Interviewer: What is the target, and where does the binder sit on it?

Designer: It is a bacterial cupin domain-containing protein. The site combines beta strands with neighbouring loops and offers both hydrophobic and charged side chains. The binder is a nanobody of 117 residues. Every structure and binding outcome here comes from computation, with nothing measured.

Interviewer: The target sequence is: MLAARSGPKRRSSSRPTDQAKHYRWDDLPREDLNPLLSRRLVTGGDMMIAHVYLKQGCIVPKHAHHNEQLTYVLEGCLRFRLGDDGEQVVDVNGGEVLCIPRDLPHEAEALADTLDVDVFNPPREDWLDGSDAYLRRPA

The starting nanobody is: QVQLQESGGGLVQAGGSLRLSCKASGINFRILAMTWYRQAPGKERELVALITDGGRTQTVDSVKGRFTISRDNVQNTVYLEMNNLKPEDTAVYYCNAFDWREDKDYWGQGTQVTVSS

Predicted complex (target, then binder):
Amino acid sequence: MLAARSGPKRRSSSRPTDQAKHYRWDDLPREDLNPLLSRRLVTGGDMMIAHVYLKQGCIVPKHAHHNEQLTYVLEGCLRFRLGDDGEQVVDVNGGEVLCIPRDLPHEAEALADTLDVDVFNPPREDWLDGSDAYLRRPA
Amino acid sequence: QVQLQESGGGLVQAGGSLRLSCKASGINFRILAMTWYRQAPGKERELVALITDGGRTQTVDSVKGRFTISRDNVQNTVYLEMNNLKPEDTAVYYCNAFDWREDKDYWGQGTQVTVSS
């Protein structure tokens, strides 16, 4: 574990993945998934954090994943329908957080133009390798 | 085995109407969102419309007001009602379902829609 450093730097040049990395969202590639949905990603070893940009009316269709998810809406509003039958409905407004347990099916709808921050543990491998079919338009 | 079977395509003059159907079998249709995509010659496949299991819909701006997606959970069928058709709507239209329980994506074989001017 090399997350914290003390005193003079002791970086090994052979371990670049152990270095702290600083990102600005505006410098990261913006991936357009469909006309209503785009995102930017930062992925560490055990976690992923994302900016998700949703235009009003965007629906993220029902899906489930093994990743625990924290959803922090910075601007706008997401309506979540949670569970196999969408039985729990939660509106997540700007400044609010929803914790979605592993394997809980969920659907989201943007009730306004929304900037959403999602945190996943572990990282979403389907977002990294492009196998997230429920969001994508296969060519 | 899972099958999505589109029908209702054909040749139509600009300004005309068509209704596409997609009959699903071998999946739990009632709990799945259903989606229509299209692919024009030389272009990538693109989203047209989506309907959730609860009946909420999303339609892309280029067809909003002209195309309507709907579903019949008794007949396991999703529809795309296309009105005021334009030559730029010419494409193969594909039905899609993502089965979130199995993490599997299913596609029909497509139905051709050709809009003549």

How do they meet?

Designer: I number each chain sequentially, without an antibody scheme. The nanobody's second binding loop, CDR2, lies against target Ile59, Lys62 and Glu107. CDR3 reaches the target loops around Asp84 and Ala133, and framework residues rest on target Pro138. This design is our first baseline, the best so far, against which a variant is compared.

Interviewer: In what direction, if any, would Asp105Asn move binding?

Designer: Upward, in the prediction. In CDR3, Asp105 rests against target Ala133, whereas asparagine forms a hydrogen bond to that residue's backbone. Binder Phe98 and Trp107 gain packing on target Ala133 and Arg137 respectively, while binder Tyr37 loses its hydrogen bond to the backbone of target Arg136. Removing a negative charge beside this loop may be what helps. This variant becomes the baseline.

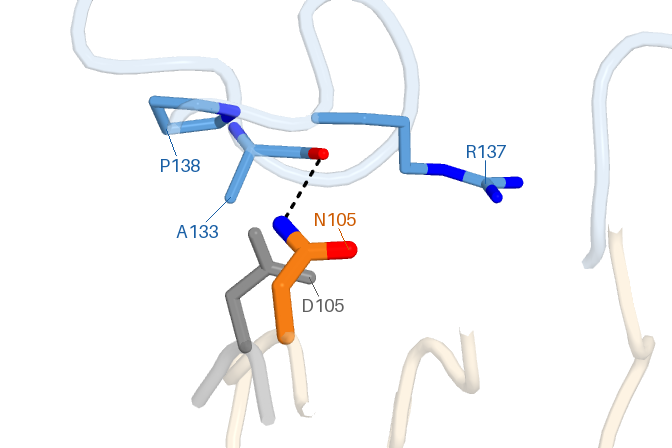
Asp105Asn with the old side chain in gray, the new one in orange, and target Ala133, Arg137 and Pro138 in blue. Dashes in these pictures mark polar contacts in a single prediction; the description keeps to bonds found in a majority of the models.

Interviewer: Does Lys104Leu do anything to binding at all?

Designer: Yes, it is predicted to strengthen it. Neither side chain at this CDR3 position keeps in contact with the target, and elsewhere binder Leu50 loses its packing on target Pro61. The contacts don't explain the gain. The replacement is carried forward, making Lys104Leu+Asp105Asn the baseline.

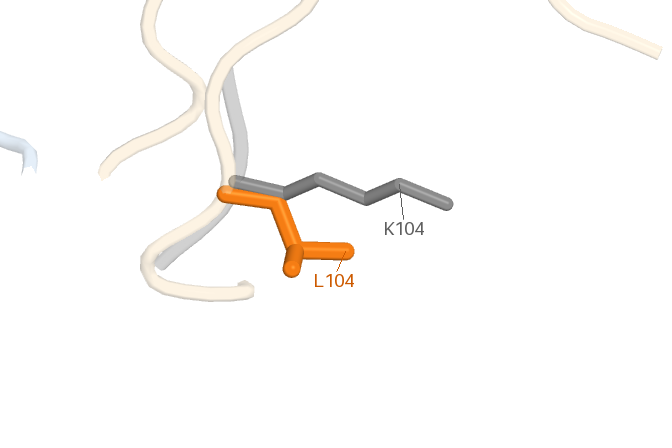
Lys104Leu, with no target residue near enough to be drawn.

Interviewer: With Asp53Ser, would the binder hold on more firmly?

Designer: No, far less firmly, as modelled. Asp53 in CDR2 forms a salt bridge with target Lys62, despite lying near the similarly charged target Glu107. Serine makes no lasting contact. Binder Arg56 gains a salt bridge to target Glu109, but that apparently cannot make up for the lost pairing. Aspartate stays.

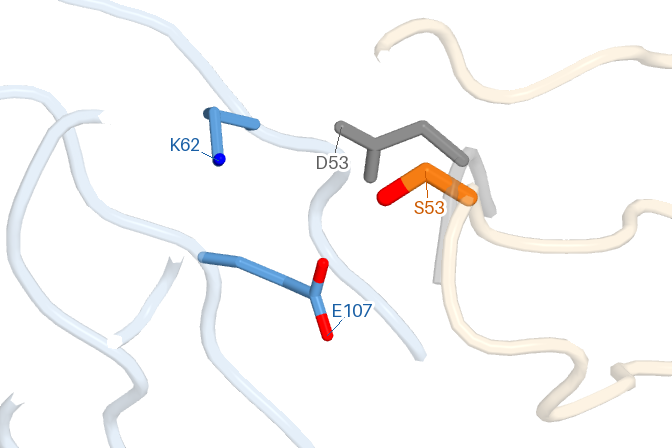
Asp53Ser beside target Lys62 and Glu107.

Interviewer: Does Gln58Trp weaken binding?

Designer: Yes, the predicted loss is large. Gln58 in CDR2 lies against target Leu36, Cys58 and Ile59, and hydrogen-bonds to the Ile59 backbone. Tryptophan keeps only the Leu36 contact. New contacts appear elsewhere, but binder Leu47 and Val60 come away from target Asn34 and Pro35. A slender amide probably fits along this strand in a way the bulky ring cannot.

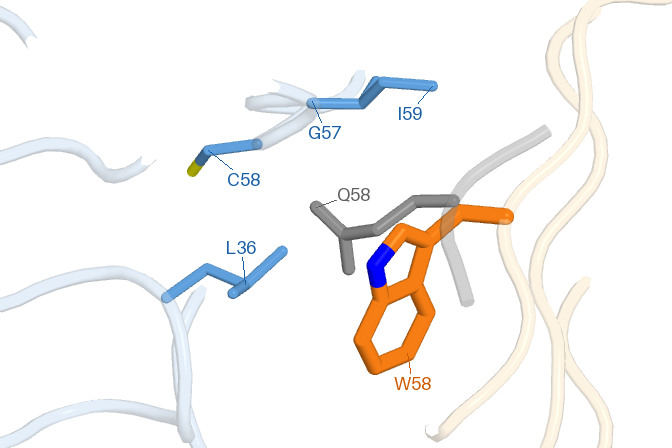
Gln58Trp with target Leu36, Gly57, Cys58 and Ile59.

Interviewer: Which way, if any, would Asp53Gly move binding?

Designer: Sharply downward, by the computation. The salt bridge from CDR2 to target Lys62 disappears, and nothing replaces it. Glycine also removes the like-charge encounter with target Glu107, so I infer that the attraction to the lysine is worth more than that repulsion costs.

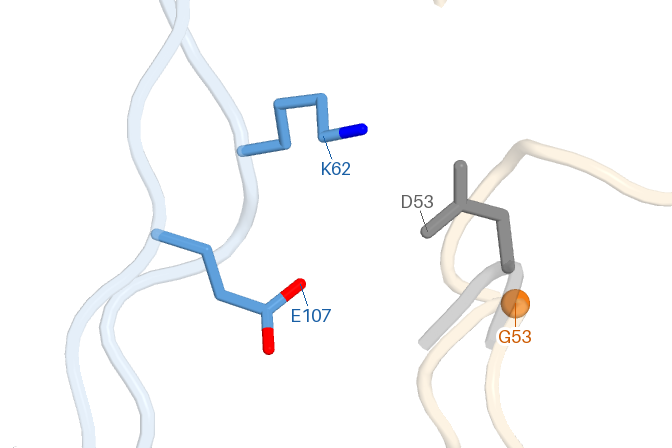
Asp53Gly near target Lys62 and Glu107.

Interviewer: Does Leu32Ala have any effect on binding?

Designer: Not really, it is predicted to be about neutral. Neither leucine nor alanine at this CDR1 position touches the target consistently, so shortening the side chain presumably takes little from the interface. The baseline keeps leucine.

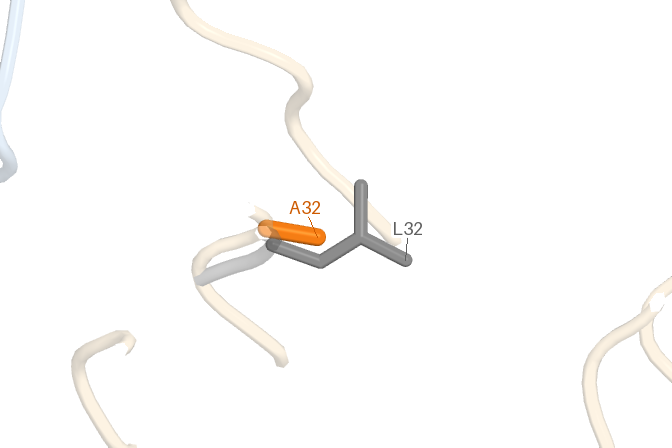
Leu32Ala, with no target residue within drawing distance.

Interviewer: Would Asn105Asp give the binder a firmer hold?

Designer: No, the expected hold is much weaker. This restores the starting residue in CDR3, now with Leu104 beside it. Aspartate still lies against target Ala133 but loses the backbone hydrogen bond. A carboxylate is costly to pull away from water without a partner, which may be why it suits this spot poorly. Asparagine stays.

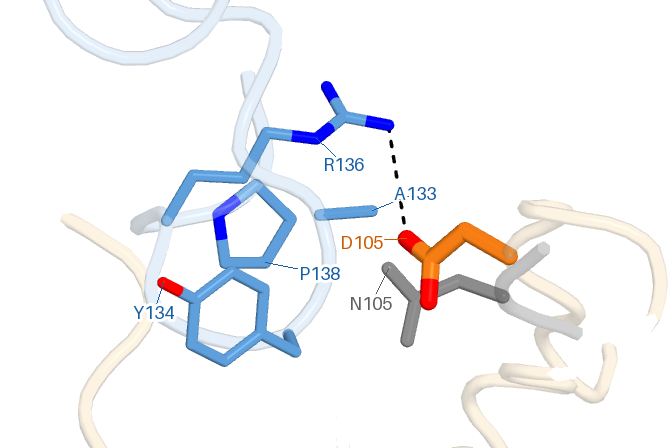
Asn105Asp among target Ala133, Tyr134, Arg136 and Pro138.

Interviewer: Does Leu50Ile weaken binding?

Designer: Yes, greatly, according to the prediction. Leu50 in CDR2 sits against target Ile59, a hydrophobic pairing. Isoleucine only grazes target Ile59 and Pro61. It has the same atoms as leucine but branches closer to the backbone, so the result suggests that shape matters here as well as hydrophobicity.

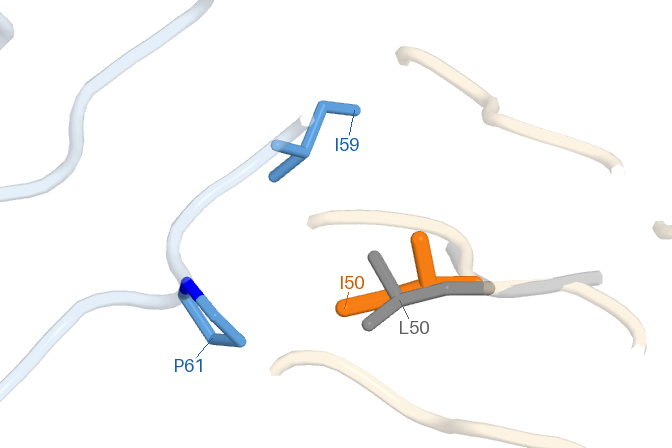
Leu50Ile facing target Ile59 and Pro61.

Interviewer: In what direction, if any, would Asp53Tyr take binding?

Designer: Far downward, as computed. Tyrosine reaches from CDR2 to hydrogen-bond with the backbone of target Asp85, and binder Arg56 picks up a salt bridge with target Glu109. But the salt bridge to target Lys62 is gone. Serine, glycine and tyrosine differ widely in size and all fare badly, which points to the missing negative charge.

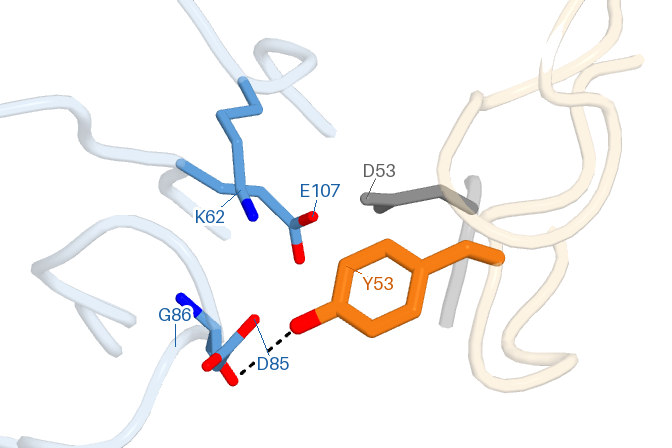
Asp53Tyr with target Lys62, Asp85, Gly86 and Glu107.

Interviewer: Does Leu50Asn do anything to binding?

Designer: Yes, it weakens predicted binding a great deal. Leucine's packing against target Ile59 gives way to faint contact with target Ile59 and Arg137. Asparagine branches at the same point as leucine, but its polar amide is probably a poor partner for a hydrocarbon side chain.

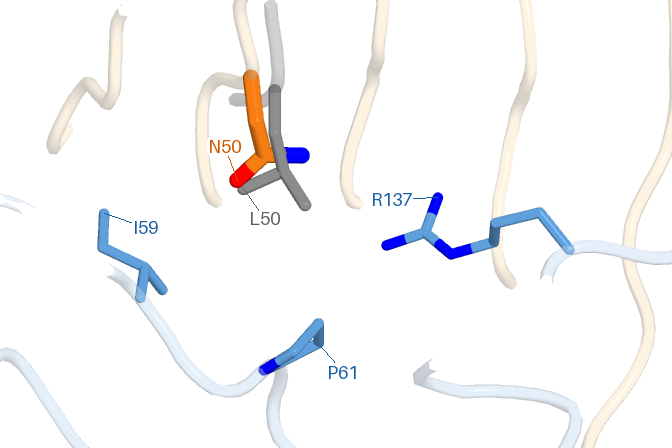
Leu50Asn near target Ile59, Pro61 and Arg137.

Interviewer: If the binder carried Leu50Arg, would it grip more firmly?

Designer: No, much less firmly in the model. Arginine hydrogen-bonds to the backbone of target Ile59 and leans on target Pro61, while binder Phe98 gains contact with target His63. What it gives up is leucine's packing on Ile59. That fit seems to be worth more than the new contacts, and placing a charge against a hydrophobic patch may add a cost.

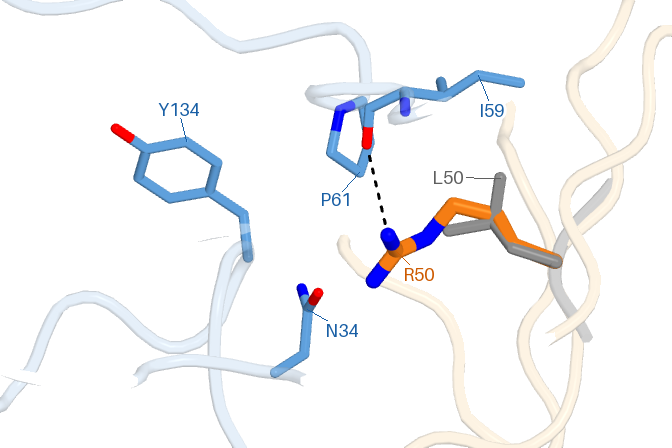
Leu50Arg among target Asn34, Ile59, Pro61 and Tyr134.

Interviewer: Is binding weaker with Asn105Glu?

Designer: Yes, it is predicted to be weaker, though the drop is smaller than with aspartate. Glutamate keeps the packing against target Ala133 and lacks asparagine's hydrogen bond to its backbone. Both acidic residues fall below the baseline, supporting the idea that negative charge is unwelcome at this CDR3 position.

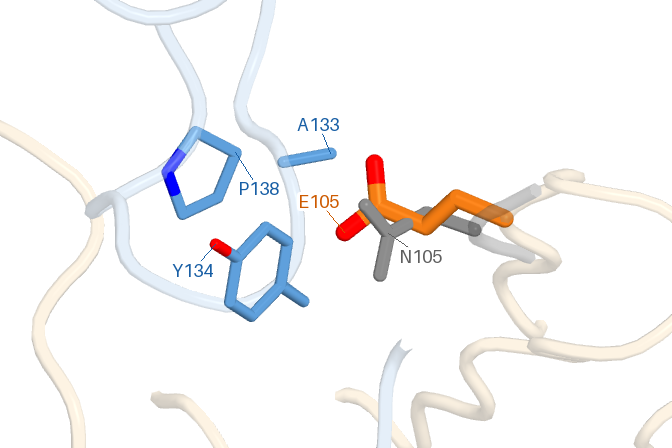
Asn105Glu beside target Ala133, Tyr134 and Pro138.

Interviewer: Where, if anywhere, would Arg101Asn move binding?

Designer: Steeply downward, in the prediction. Arg101 in CDR3 only brushes target Asp84 in the baseline, and asparagine has no persistent contact. Binder Phe98 and Trp100 even gain packing on target His63, so the contacts alone hardly explain so large a loss. Arg101 does form a salt bridge with Asp84 in the starting design, and their attraction may still matter.

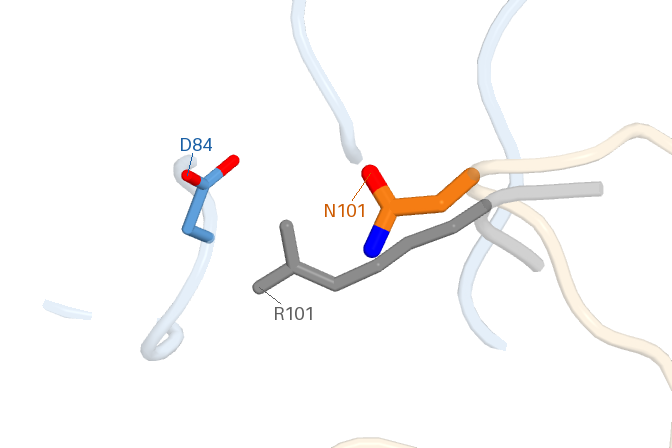
Arg101Asn opposite target Asp84.

Interviewer: Does Leu50Trp change binding at all?

Designer: Yes, computed binding is far weaker. Leucine rests on target Ile59, but the prediction gives no reliable placement with tryptophan, so I can't describe its contacts. The ring may be too large for the space, though that is a guess. Leu50 stays in the baseline.

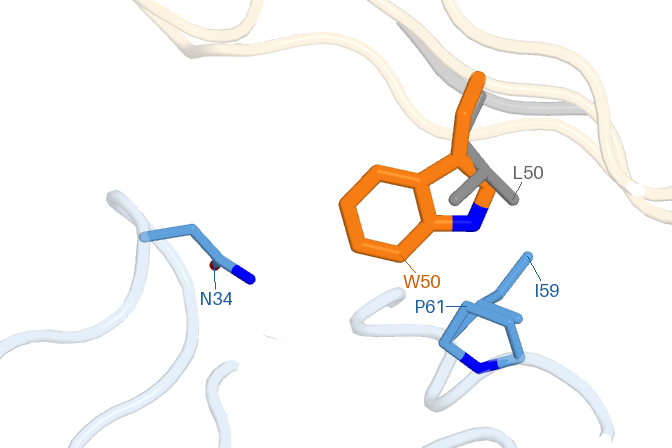
Leu50Trp with target Asn34, Ile59 and Pro61.

Interviewer: Would the binder hold on more firmly with Ala33Thr?

Designer: No, it is expected to hold about as firmly as before. Ala33 in CDR1 just reaches target Pro61, and the larger threonine settles against it. There appears to be room for the extra atoms, but the closer contact brings no clear benefit, and the replacement isn't carried forward.

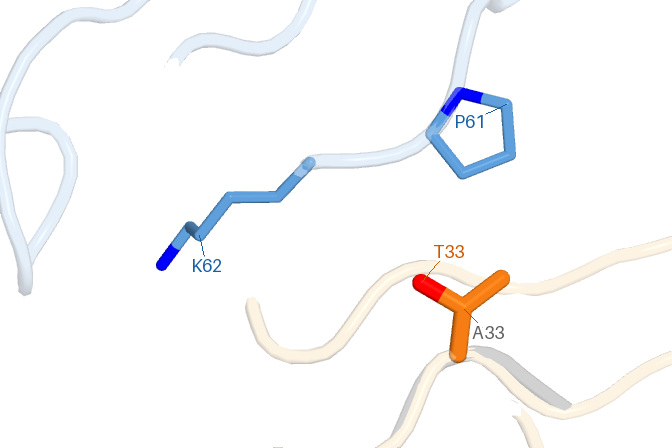
Ala33Thr next to target Pro61 and Lys62.

Interviewer: Does Arg56Lys weaken binding?

Designer: Yes, by a wide margin in the prediction. Arg56 in CDR2 forms a salt bridge with target Glu107 and lies against target Arg81, despite their shared charge. Lysine loses both interactions and pairs with target Glu109 instead. Positive charge alone seems insufficient. Arginine's flat guanidinium group can stack and pair with an acid at once, which lysine's small amine does poorly.

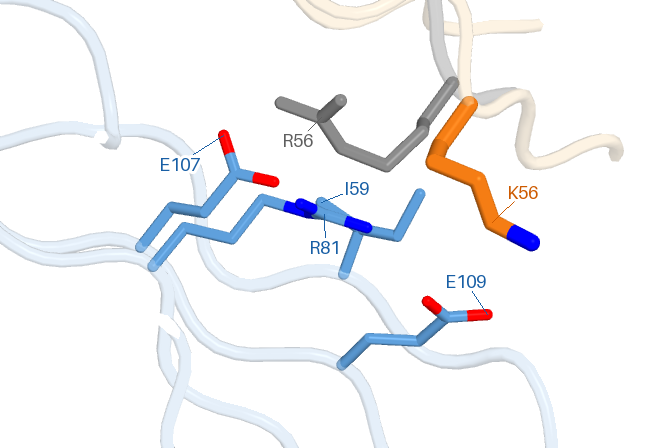
Arg56Lys among target Ile59, Arg81, Glu107 and Glu109.

Interviewer: In what direction, if any, would Trp100Asn shift binding?

Designer: A long way downward, as modelled. Trp100 in CDR3 spreads across target Lys62, Asp84 and Pro105. Asparagine instead touches target His63 and hydrogen-bonds to the backbone of target Ala64. The likely cost is the broad ring surface, which a small polar group cannot replace.

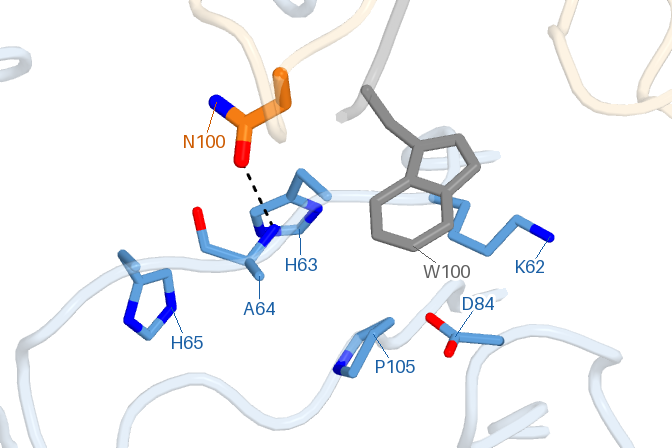
Trp100Asn with target Lys62, His63, Ala64, Asp84 and Pro105.

Interviewer: Does Asn105Gly do anything to binding?

Designer: Not really, predicted binding is about the same. Glycine loses the hydrogen bond to target Ala133 and scarcely touches that residue, so the bond appears dispensable. What glycine and asparagine share, unlike aspartate and glutamate, is a lack of negative charge, and that explanation fits all of them. The baseline keeps asparagine.

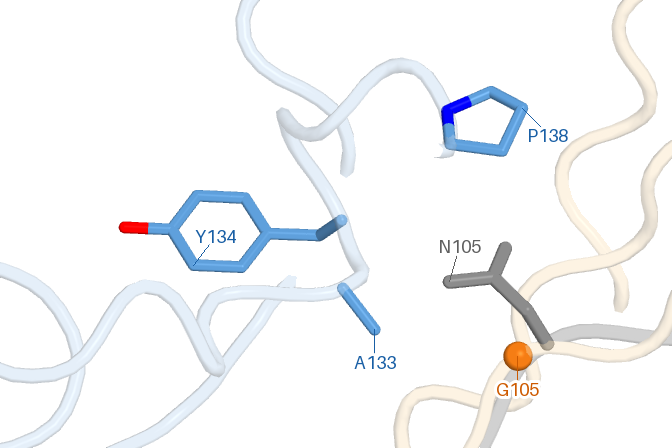
Asn105Gly near target Ala133, Tyr134 and Pro138.

Interviewer: Which design comes out best overall?

Designer: Lys104Leu+Asp105Asn. Its predicted binding is far better than the starting nanobody's, and its interface is modelled with confidence. Its sequence is: QVQLQESGGGLVQAGGSLRLSCKASGINFRILAMTWYRQAPGKERELVALITDGGRTQTVDSVKGRFTISRDNVQNTVYLEMNNLKPEDTAVYYCNAFDWREDLNYWGQGTQVTVSS

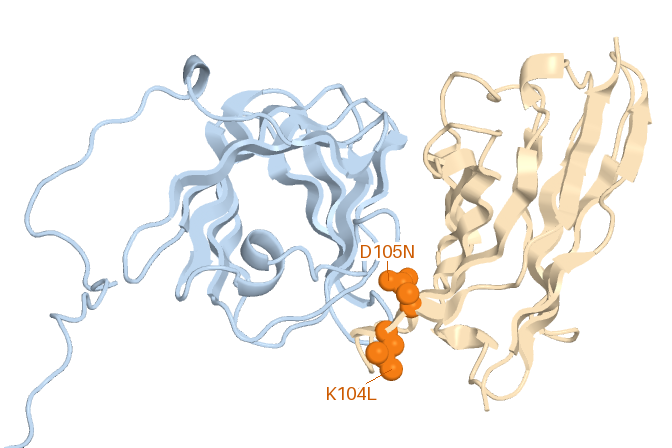
The whole final complex, with the target in pale blue, the binder in pale orange and the side chains of Lys104Leu+Asp105Asn as orange spheres.

Interviewer: So what does this target want from a binder?

Designer: The predictions favor a closely fitted CDR2. That means leucine at 50 against target Ile59, glutamine at 58 bonding to that residue's backbone, aspartate at 53 for target Lys62, and arginine at 56 for target Glu107 and Arg81. In CDR3 they favor the broad ring of Trp100, Arg101 near target Asp84, and an uncharged residue, asparagine or glycine, at 105. They also prefer leucine to lysine at 104, for reasons the contacts don't reveal. Binder positions 32 and 33 tolerate the replacements tried without gaining from them.

They argue against an acid at binder position 105, removing the charge at 53 or 101, a bulky ring at 58, and a small polar residue at 100. Even conservative replacements at 50 and 56 are predicted to be costly, so keep the shape of those side chains as well as their chemistry.